How a nanobody might grip the RelE toxin: a round-by-round study

The target is RelE, the toxin of a bacterial toxin–antitoxin pair, which halts protein synthesis by promoting the cutting of messenger RNA on the ribosome. The binder is a nanobody of 126 residues. Both chains are numbered sequentially from their first residue. Everything here, structures and outcomes alike, is computed: each mutation was judged from a modelled complex, not from an experiment.

Target sequence (RelE): MKYEIIITEPFGRKLKKLRKKYPNIKNDLSELLSDMESSGVSGVPIPGLYNKVFKIRAASSDMKRGKSGGYRVVCYADDKNCDIYLLTLYAKTKNENIPVRDIQAVLKELGLNIPDD

Starting nanobody: QVQLVESGGGSVQAGGSLRLSCAASGNTSSLLLVGWFRQAPGKEREGVAALISILDTTYYADSVKGRFTVSLDNAKNTVYLQMNSLKPEDTALYYCAAVANPRLGSVLAAERYDYWGQGTQVTVSA

Predicted structure:
Amino acid sequence: MKYEIIITEPFGRKLKKLRKKYPNIKNDLSELLSDMESSGVSGVPIPGLYNKVFKIRAASSDMKRGKSGGYRVVCYADDKNCDIYLLTLYAKTKNENIPVRDIQAVLKELGLNIPDD
Amino acid sequence: QVQLVESGGGSVQAGGSLRLSCAASGNTSSLLLVGWFRQAPGKEREGVAALISILDTTYYADSVKGRFTVSLDNAKNTVYLQMNSLKPEDTALYYCAAVANPRLGSVLAAERYDYWGQGTQVTVSA
Repeated sequence: MKYEIIITEPFGRKLKKLRKKYPNIKNDLSELLSDMESSGVSGVPIPGLYNKVFKIRAASSDMKRGKSGGYRVVCYADDKNCDIYLLTLYAKTKNENIPVRDIQAVLKELGLNIPDD
Repeated sequence: QVQLVESGGGSVQAGGSLRLSCAASGNTSSLLLVGWFRQAPGKEREGVAALISILDTTYYADSVKGRFTVSLDNAKNTVYLQMNSLKPEDTALYYCAAVANPRLGSVLAAERYDYWGQGTQVTVSA
């Protein structure tokens, strides 16, 4: 089954900033984007977001940090419509977690809903 | 809000070249995908070329591959379409268009674009 990837404005802003520091990031993401189109999301669900938001690893050719480095892509999966929204992106340079509140702000900006209890 | 203005159209003989410009103004940080479309008399509007600016990824219709090149000048917020080896079949009104949250699987589909210019005429004589 094929999925359609949506490059969102919030994601684009993060990518623009990271390209300044990591000039090969476009090439590093290309395999991930191709895999997502053909197979959907294979990342880790982010707790508290009802299995709709995932974190996916992407290796970086610009980083020299073994297997635990690279980039993290956060995406929203609409499996009903086979759509994947790229929400944000960050470099994994420390043991950092993106706050759920920050993801919820991006979802609100895009008009994407997560069910409440 | 984004405004797009095309320029550079004109008349040329077959085998010639033209360079179209699409100047963007307004909230241009919203423009992740810019496309070129054309409509000949009696035909439907068709996608010609597109650029996903943040990925530097370009797309072309089969009918123009190897002859047309899309590019971006970030400093001027201007997208160009270099058209080489022009044919009479390239005669059309050419539009630039843009969208803020592009769908990667449909970059040449006109219905996916939110912002449109007024068009610039290209006429290629035999």

How does the starting design sit? Its CDR3 lies along a strand of RelE. Binder residues P102 and L104 pair backbone to backbone with target residues I7 and I5, while binder R103 forms salt bridges with target E4 and D83. Binder N101 and S106 add hydrogen bonds, to the backbone of target E9 and to target E4. The CDR2 covers helical residues: binder I54 rests on target L15 and K16, L55 on target K26, and D56 forms a salt bridge with target R19. From CDR1, binder L32 touches target G12. Each round below mutates the parent sequence, meaning the best design so far.

What happens with S53A, in CDR2, where the serine makes only slight contact with target R19? Predicted binding is weaker, and the parent sequence stays. The alanine touches R19 just as lightly, so the contacts do not explain the drop. Losing a polar group beside a charged residue may play a part.

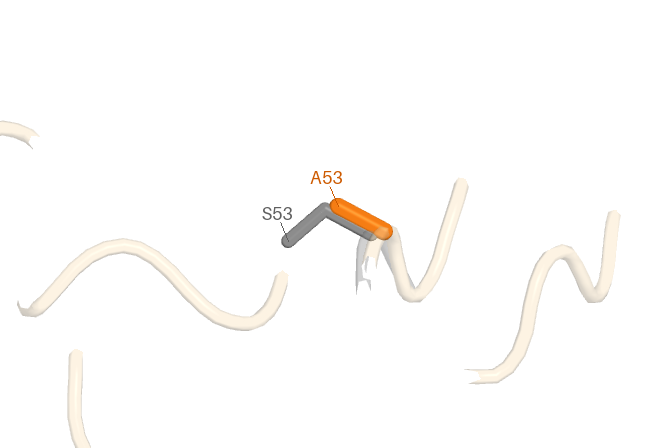
S53A in close-up, with the old side chain gray and the new one orange; no target residue, which would be blue, is close enough to be drawn. Dashes in these pictures mark polar contacts in a single prediction; only those that persist from model to model count as bonds in the text.

Would a longer polar side chain help in CDR1? The mutation is S30Q, and S30 only grazes target E9. Predicted binding is essentially unchanged, so the parent sequence is kept. Q30 grazes E9 in the same way; one uncharged polar group has probably just replaced another.

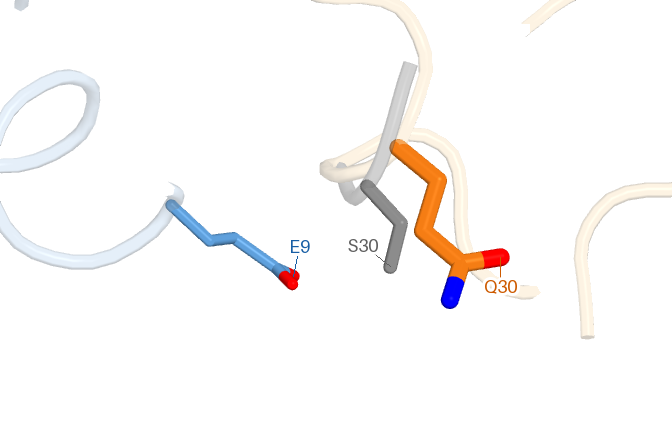
S30Q in close-up, with target residue E9.

Can a negative charge replace the greasy side chain at the centre of CDR2? In I54E, the isoleucine being replaced packs against target L15 and K16, and its backbone hydrogen-bonds to target R19. Predicted binding is far weaker, and the mutation is dropped. The model no longer settles on a trustworthy placement, so no new contacts can be read. A likely reason is that a charged group is a poor partner for L15, even with positive residues nearby.

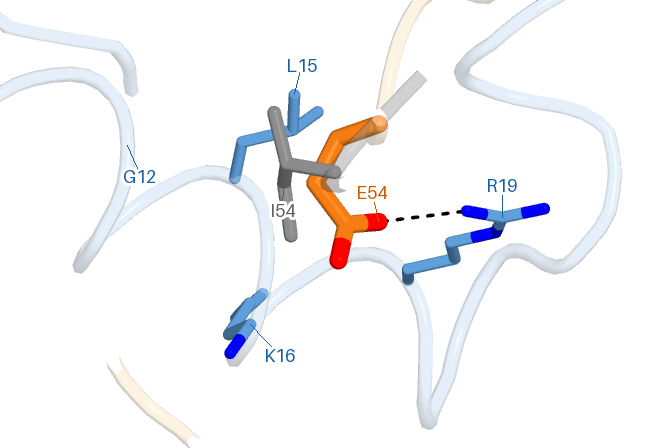
I54E in close-up, with target residues G12, L15, K16 and R19.

How much depends on the asparagine early in CDR3? N101S shortens a side chain that packs on target T8 and hydrogen-bonds to the backbone of target E9. The result is a far weaker predicted interaction, and the parent sequence again stands. The placement is too uncertain to show what S101 touches. Serine is also polar, but it is smaller, and perhaps too short to make both contacts.

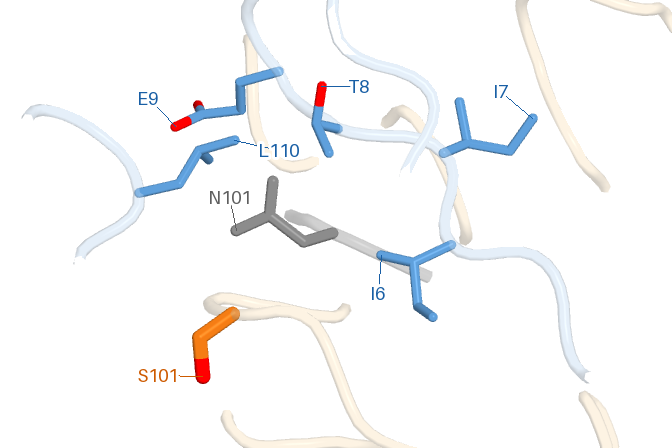
N101S laid onto the earlier design's pose, with target residues I6, I7, T8, E9 and L110.

What if the serine further along CDR3 becomes a large aromatic residue? S106Y replaces a side chain that hydrogen-bonds to target E4. Predicted binding is stronger, and S106Y joins the parent sequence. Yet Y106 only brushes E4, and binder A100 loses its packing on target E9. The listed contacts therefore do not account for the gain.

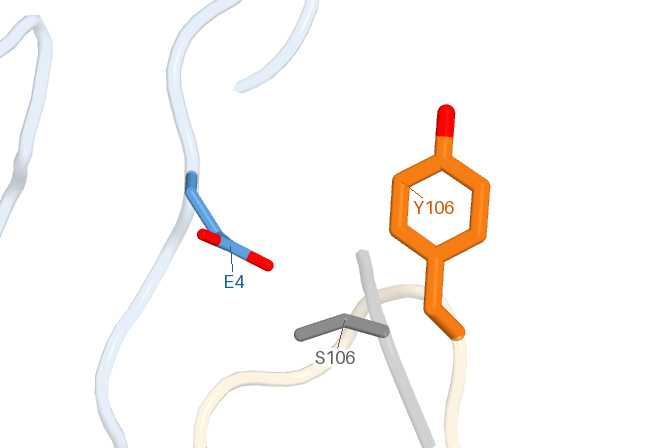
S106Y in close-up, with target residue E4.

Now three mutations arrive together: S30G+L55Y+D56L. In the parent sequence, S30 lightly touches target E9, L55 packs on target I7 and L33, and D56 forms salt bridges with target R19 and K26. Can the interface absorb all three? Predicted binding turns out far weaker, and none is carried forward. No dependable placement emerges. Replacing D56 with leucine removes a negative charge facing two positive residues, which may contribute, but this round cannot divide the blame.

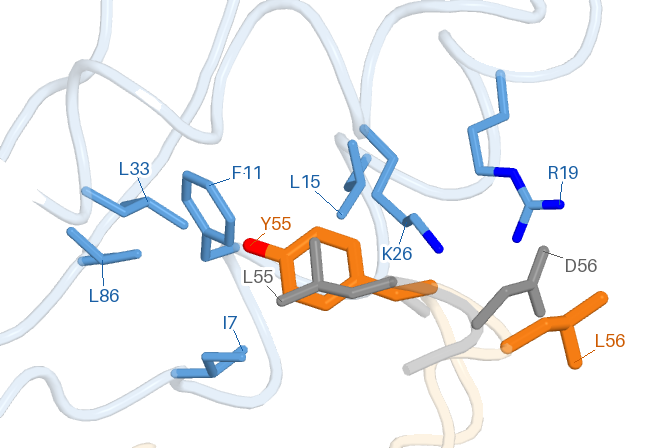
L55Y and D56L, from the triple mutant, in close-up with target residues I7, F11, L15, R19, K26, L33 and L86.

Another trio follows: S29L+S53A+A100K. Here S29 hydrogen-bonds to target E9, the backbone of S53 hydrogen-bonds to target R19, and A100 sits lightly against E9. Is it worth giving up those polar contacts? Predicted binding is stronger, and all three mutations enter the parent sequence. L29 has no steady contact with the target, while A53 and K100 touch R19 and E9 only lightly. Elsewhere, binder S30 gains a hydrogen bond to target K16, and binder L31 now packs on target G12 and R13. Those new CDR1 contacts may help, but no single mutation can be credited. S53A looked unfavorable alone in the starting design, so its effect may depend on its companions.

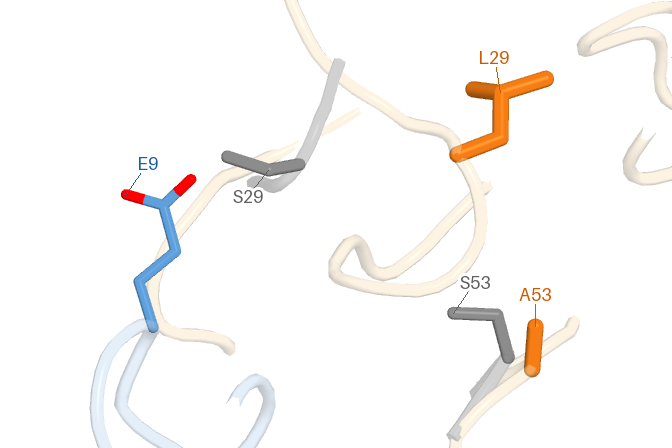
S53A and S29L, from the triple mutant, in close-up with target residue E9.

Does the arginine near the end of CDR3 matter? R112L removes a side chain that forms a salt bridge with target E4. Predicted binding is weaker, so R112 remains. L112 finds no steady partner on the target, and binder R103 also loses its packing on E4. The simplest inference is that a positive charge suits acidic E4 and a neutral side chain does not.

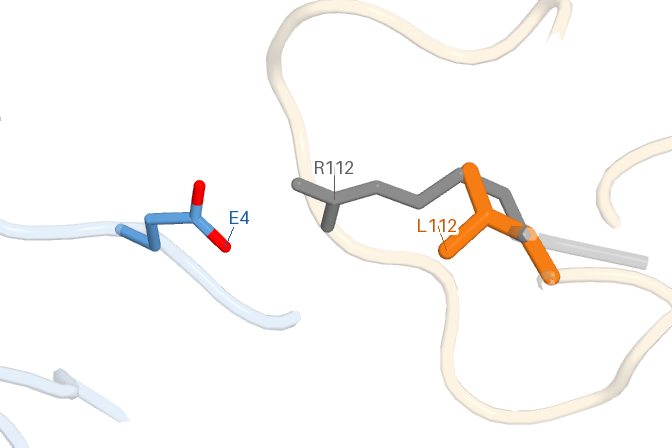
R112L in close-up, with target residue E4.

What does L55Y do by itself? L55 still packs on target I7 and L33. The change leaves predicted binding weaker, and it is not kept. Y55 holds L33 and picks up target K26, but leaves I7. Binder I54 gains contact with target G12, and D56 and T57 gain hydrogen bonds to K26, yet D56 loses its salt bridge with K26. That lost pairing of charges may outweigh the gains.

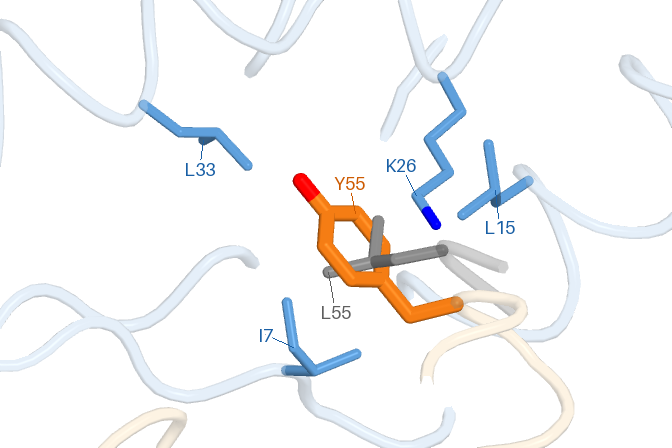
L55Y in close-up, with target residues I7, L15, K26 and L33.

And an acid at the same position? L55D swaps the leucine on target I7 and L33 for a short, negatively charged side chain. Predicted binding is far weaker, leaving the parent sequence in place. The model gives no reliable placement. Charge probably sits badly against these greasy residues, and nearby K26 does not appear to compensate.

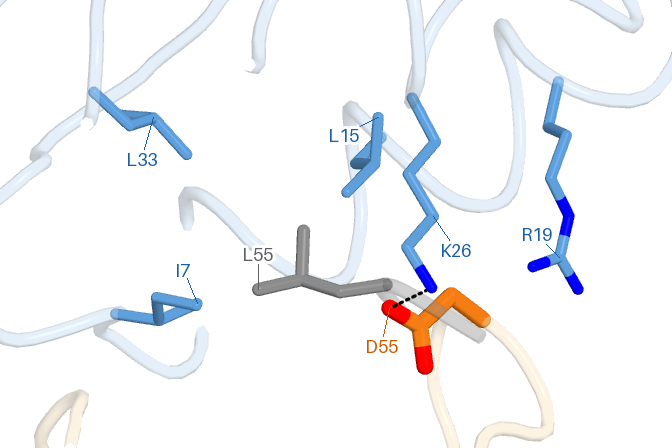
L55D in close-up, with target residues I7, L15, R19, K26 and L33.

Could the largest aromatic residue do better there? L55W again gives up the leucine that packs on target I7 and L33. Predicted binding barely moves, and the parent sequence is retained. W55 spreads over target L15, K26, L29 and L33, and binder I54 reaches target G12. In exchange, binder S30 loses its hydrogen bond to target K16, L31 its packing on R13, and D56 its packing on K26. Gains and losses may roughly cancel.

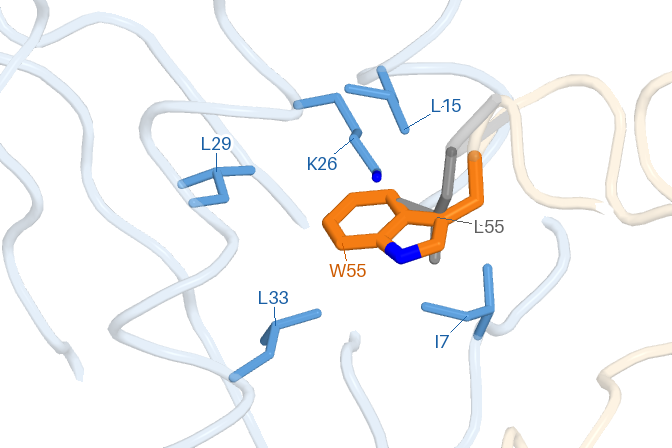
L55W in close-up, with target residues I7, L15, K26, L29 and L33.

Next comes L104F in CDR3, where L104 packs on target I5 and I7 and shares a backbone pairing with I5. Does a bulky ring fit? Predicted binding is weaker, and leucine stays. F104 keeps the backbone pairing and the packing on I5, but trades I7 for target L33, while binder R103 loses its packing on target E4. The loss of I7 may be part of the cost.

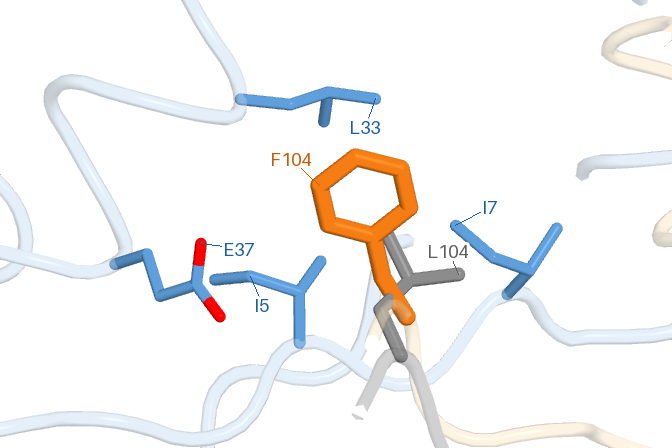
L104F in close-up, with target residues I5, I7, L33 and E37.

What if that same leucine, with its hold on target I5 and I7, becomes a long, positive side chain? The mutation is L104R. Predicted binding is about level with the parent sequence, which is therefore kept. R104 preserves every contact of L104, also packs on target L33, and forms a salt bridge with target E37. Opposite charges explain the new bridge, but the contacts do not show why it brings no advantage.

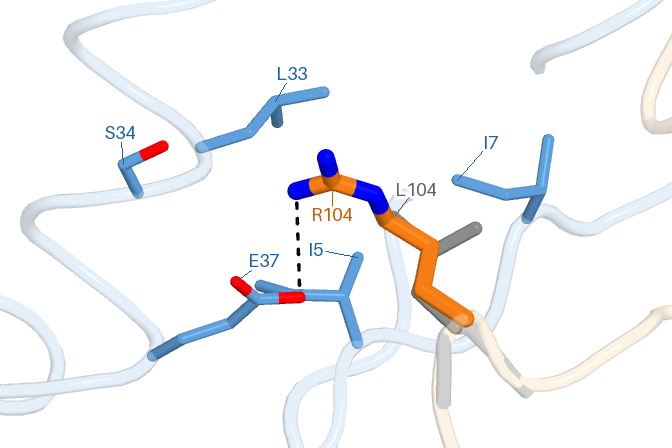
L104R in close-up, with target residues I5, I7, L33, S34 and E37.

Would more aromatic surface help at position 54? I54W replaces the isoleucine that packs on target L15 and K16. Despite the added bulk, predicted binding is far weaker, and I54 is kept. W54 actually touches more: target I7, G12, L15 and K16, plus a backbone hydrogen bond to R19. But binder N27 loses its hydrogen bond to target E9, L31 leaves G12, and L55 leaves I7 for L15 and K26. The larger side chain may be crowding its neighbours, though the contacts alone do not explain so steep a fall.

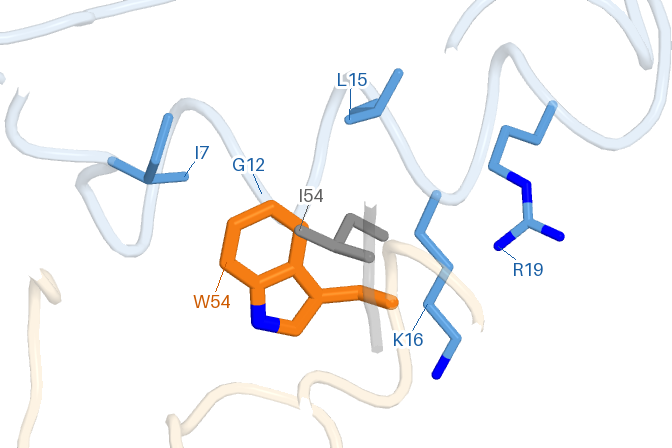
I54W in close-up, with target residues I7, G12, L15, K16 and R19.

Can the proline that meets the target strand be improved? In P102F, P102 both packs on target I7 and pairs with it backbone to backbone. Predicted binding is stronger, and F102 enters the parent sequence. Both contacts with I7 survive. Binder D56 gains a salt bridge with target R19, while L55 loses its packing on I7. A larger aromatic surface against I7 is a plausible source of the gain.

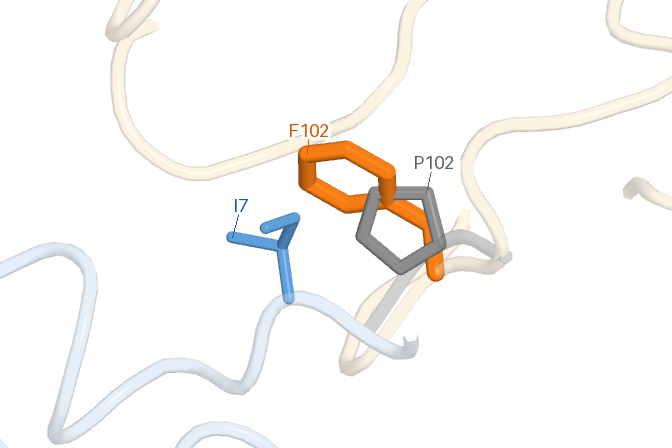
P102F in close-up, with target residue I7.

Which design leads overall? It is the starting nanobody carrying S29L+S53A+A100K+P102F+S106Y, and its predicted binding is far stronger than the start's.

Best design: QVQLVESGGGSVQAGGSLRLSCAASGNTLSLLLVGWFRQAPGKEREGVAALIAILDTTYYADSVKGRFTVSLDNAKNTVYLQMNSLKPEDTALYYCAAVKNFRLGYVLAAERYDYWGQGTQVTVSA

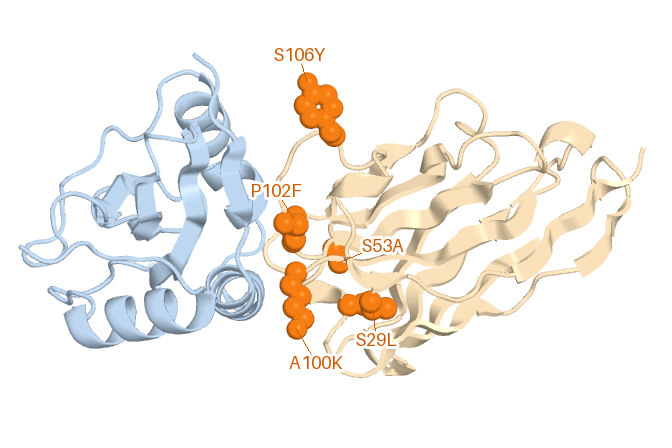
The whole complex, with the target pale blue, the binder pale orange, and the side chains that differ from the start shown as orange spheres.

What, then, does RelE want from a binder here? The predictions favor a CDR3 laid along the target strand, with position 102 apolar against I7, and phenylalanine ahead of proline. Position 104 should keep its backbone pairing with I5 and its contact with I7; leucine or arginine serves about equally, phenylalanine less well. N101 is best left alone, since even serine is costly. Positive charge belongs at 112, facing E4, and R103 appears to play a similar role toward E4 and D83, though it was never varied. Tyrosine is favored at 106, for reasons the contacts leave open.

In CDR2, position 54 wants a medium-sized apolar side chain against L15 and K16, neither charged nor as bulky as tryptophan. Position 55 accepts leucine or tryptophan, tolerates tyrosine less well, and should not be acidic. An acid at 56 suits R19 and K26, although its replacement was tried only alongside other mutations. In CDR1, position 30 is indifferent to serine or glutamine. S29L, S53A and A100K are favored as a set, with their separate contributions unresolved. More contacts do not by themselves promise stronger predicted binding: what a mutation disturbs nearby may matter as much as what it touches.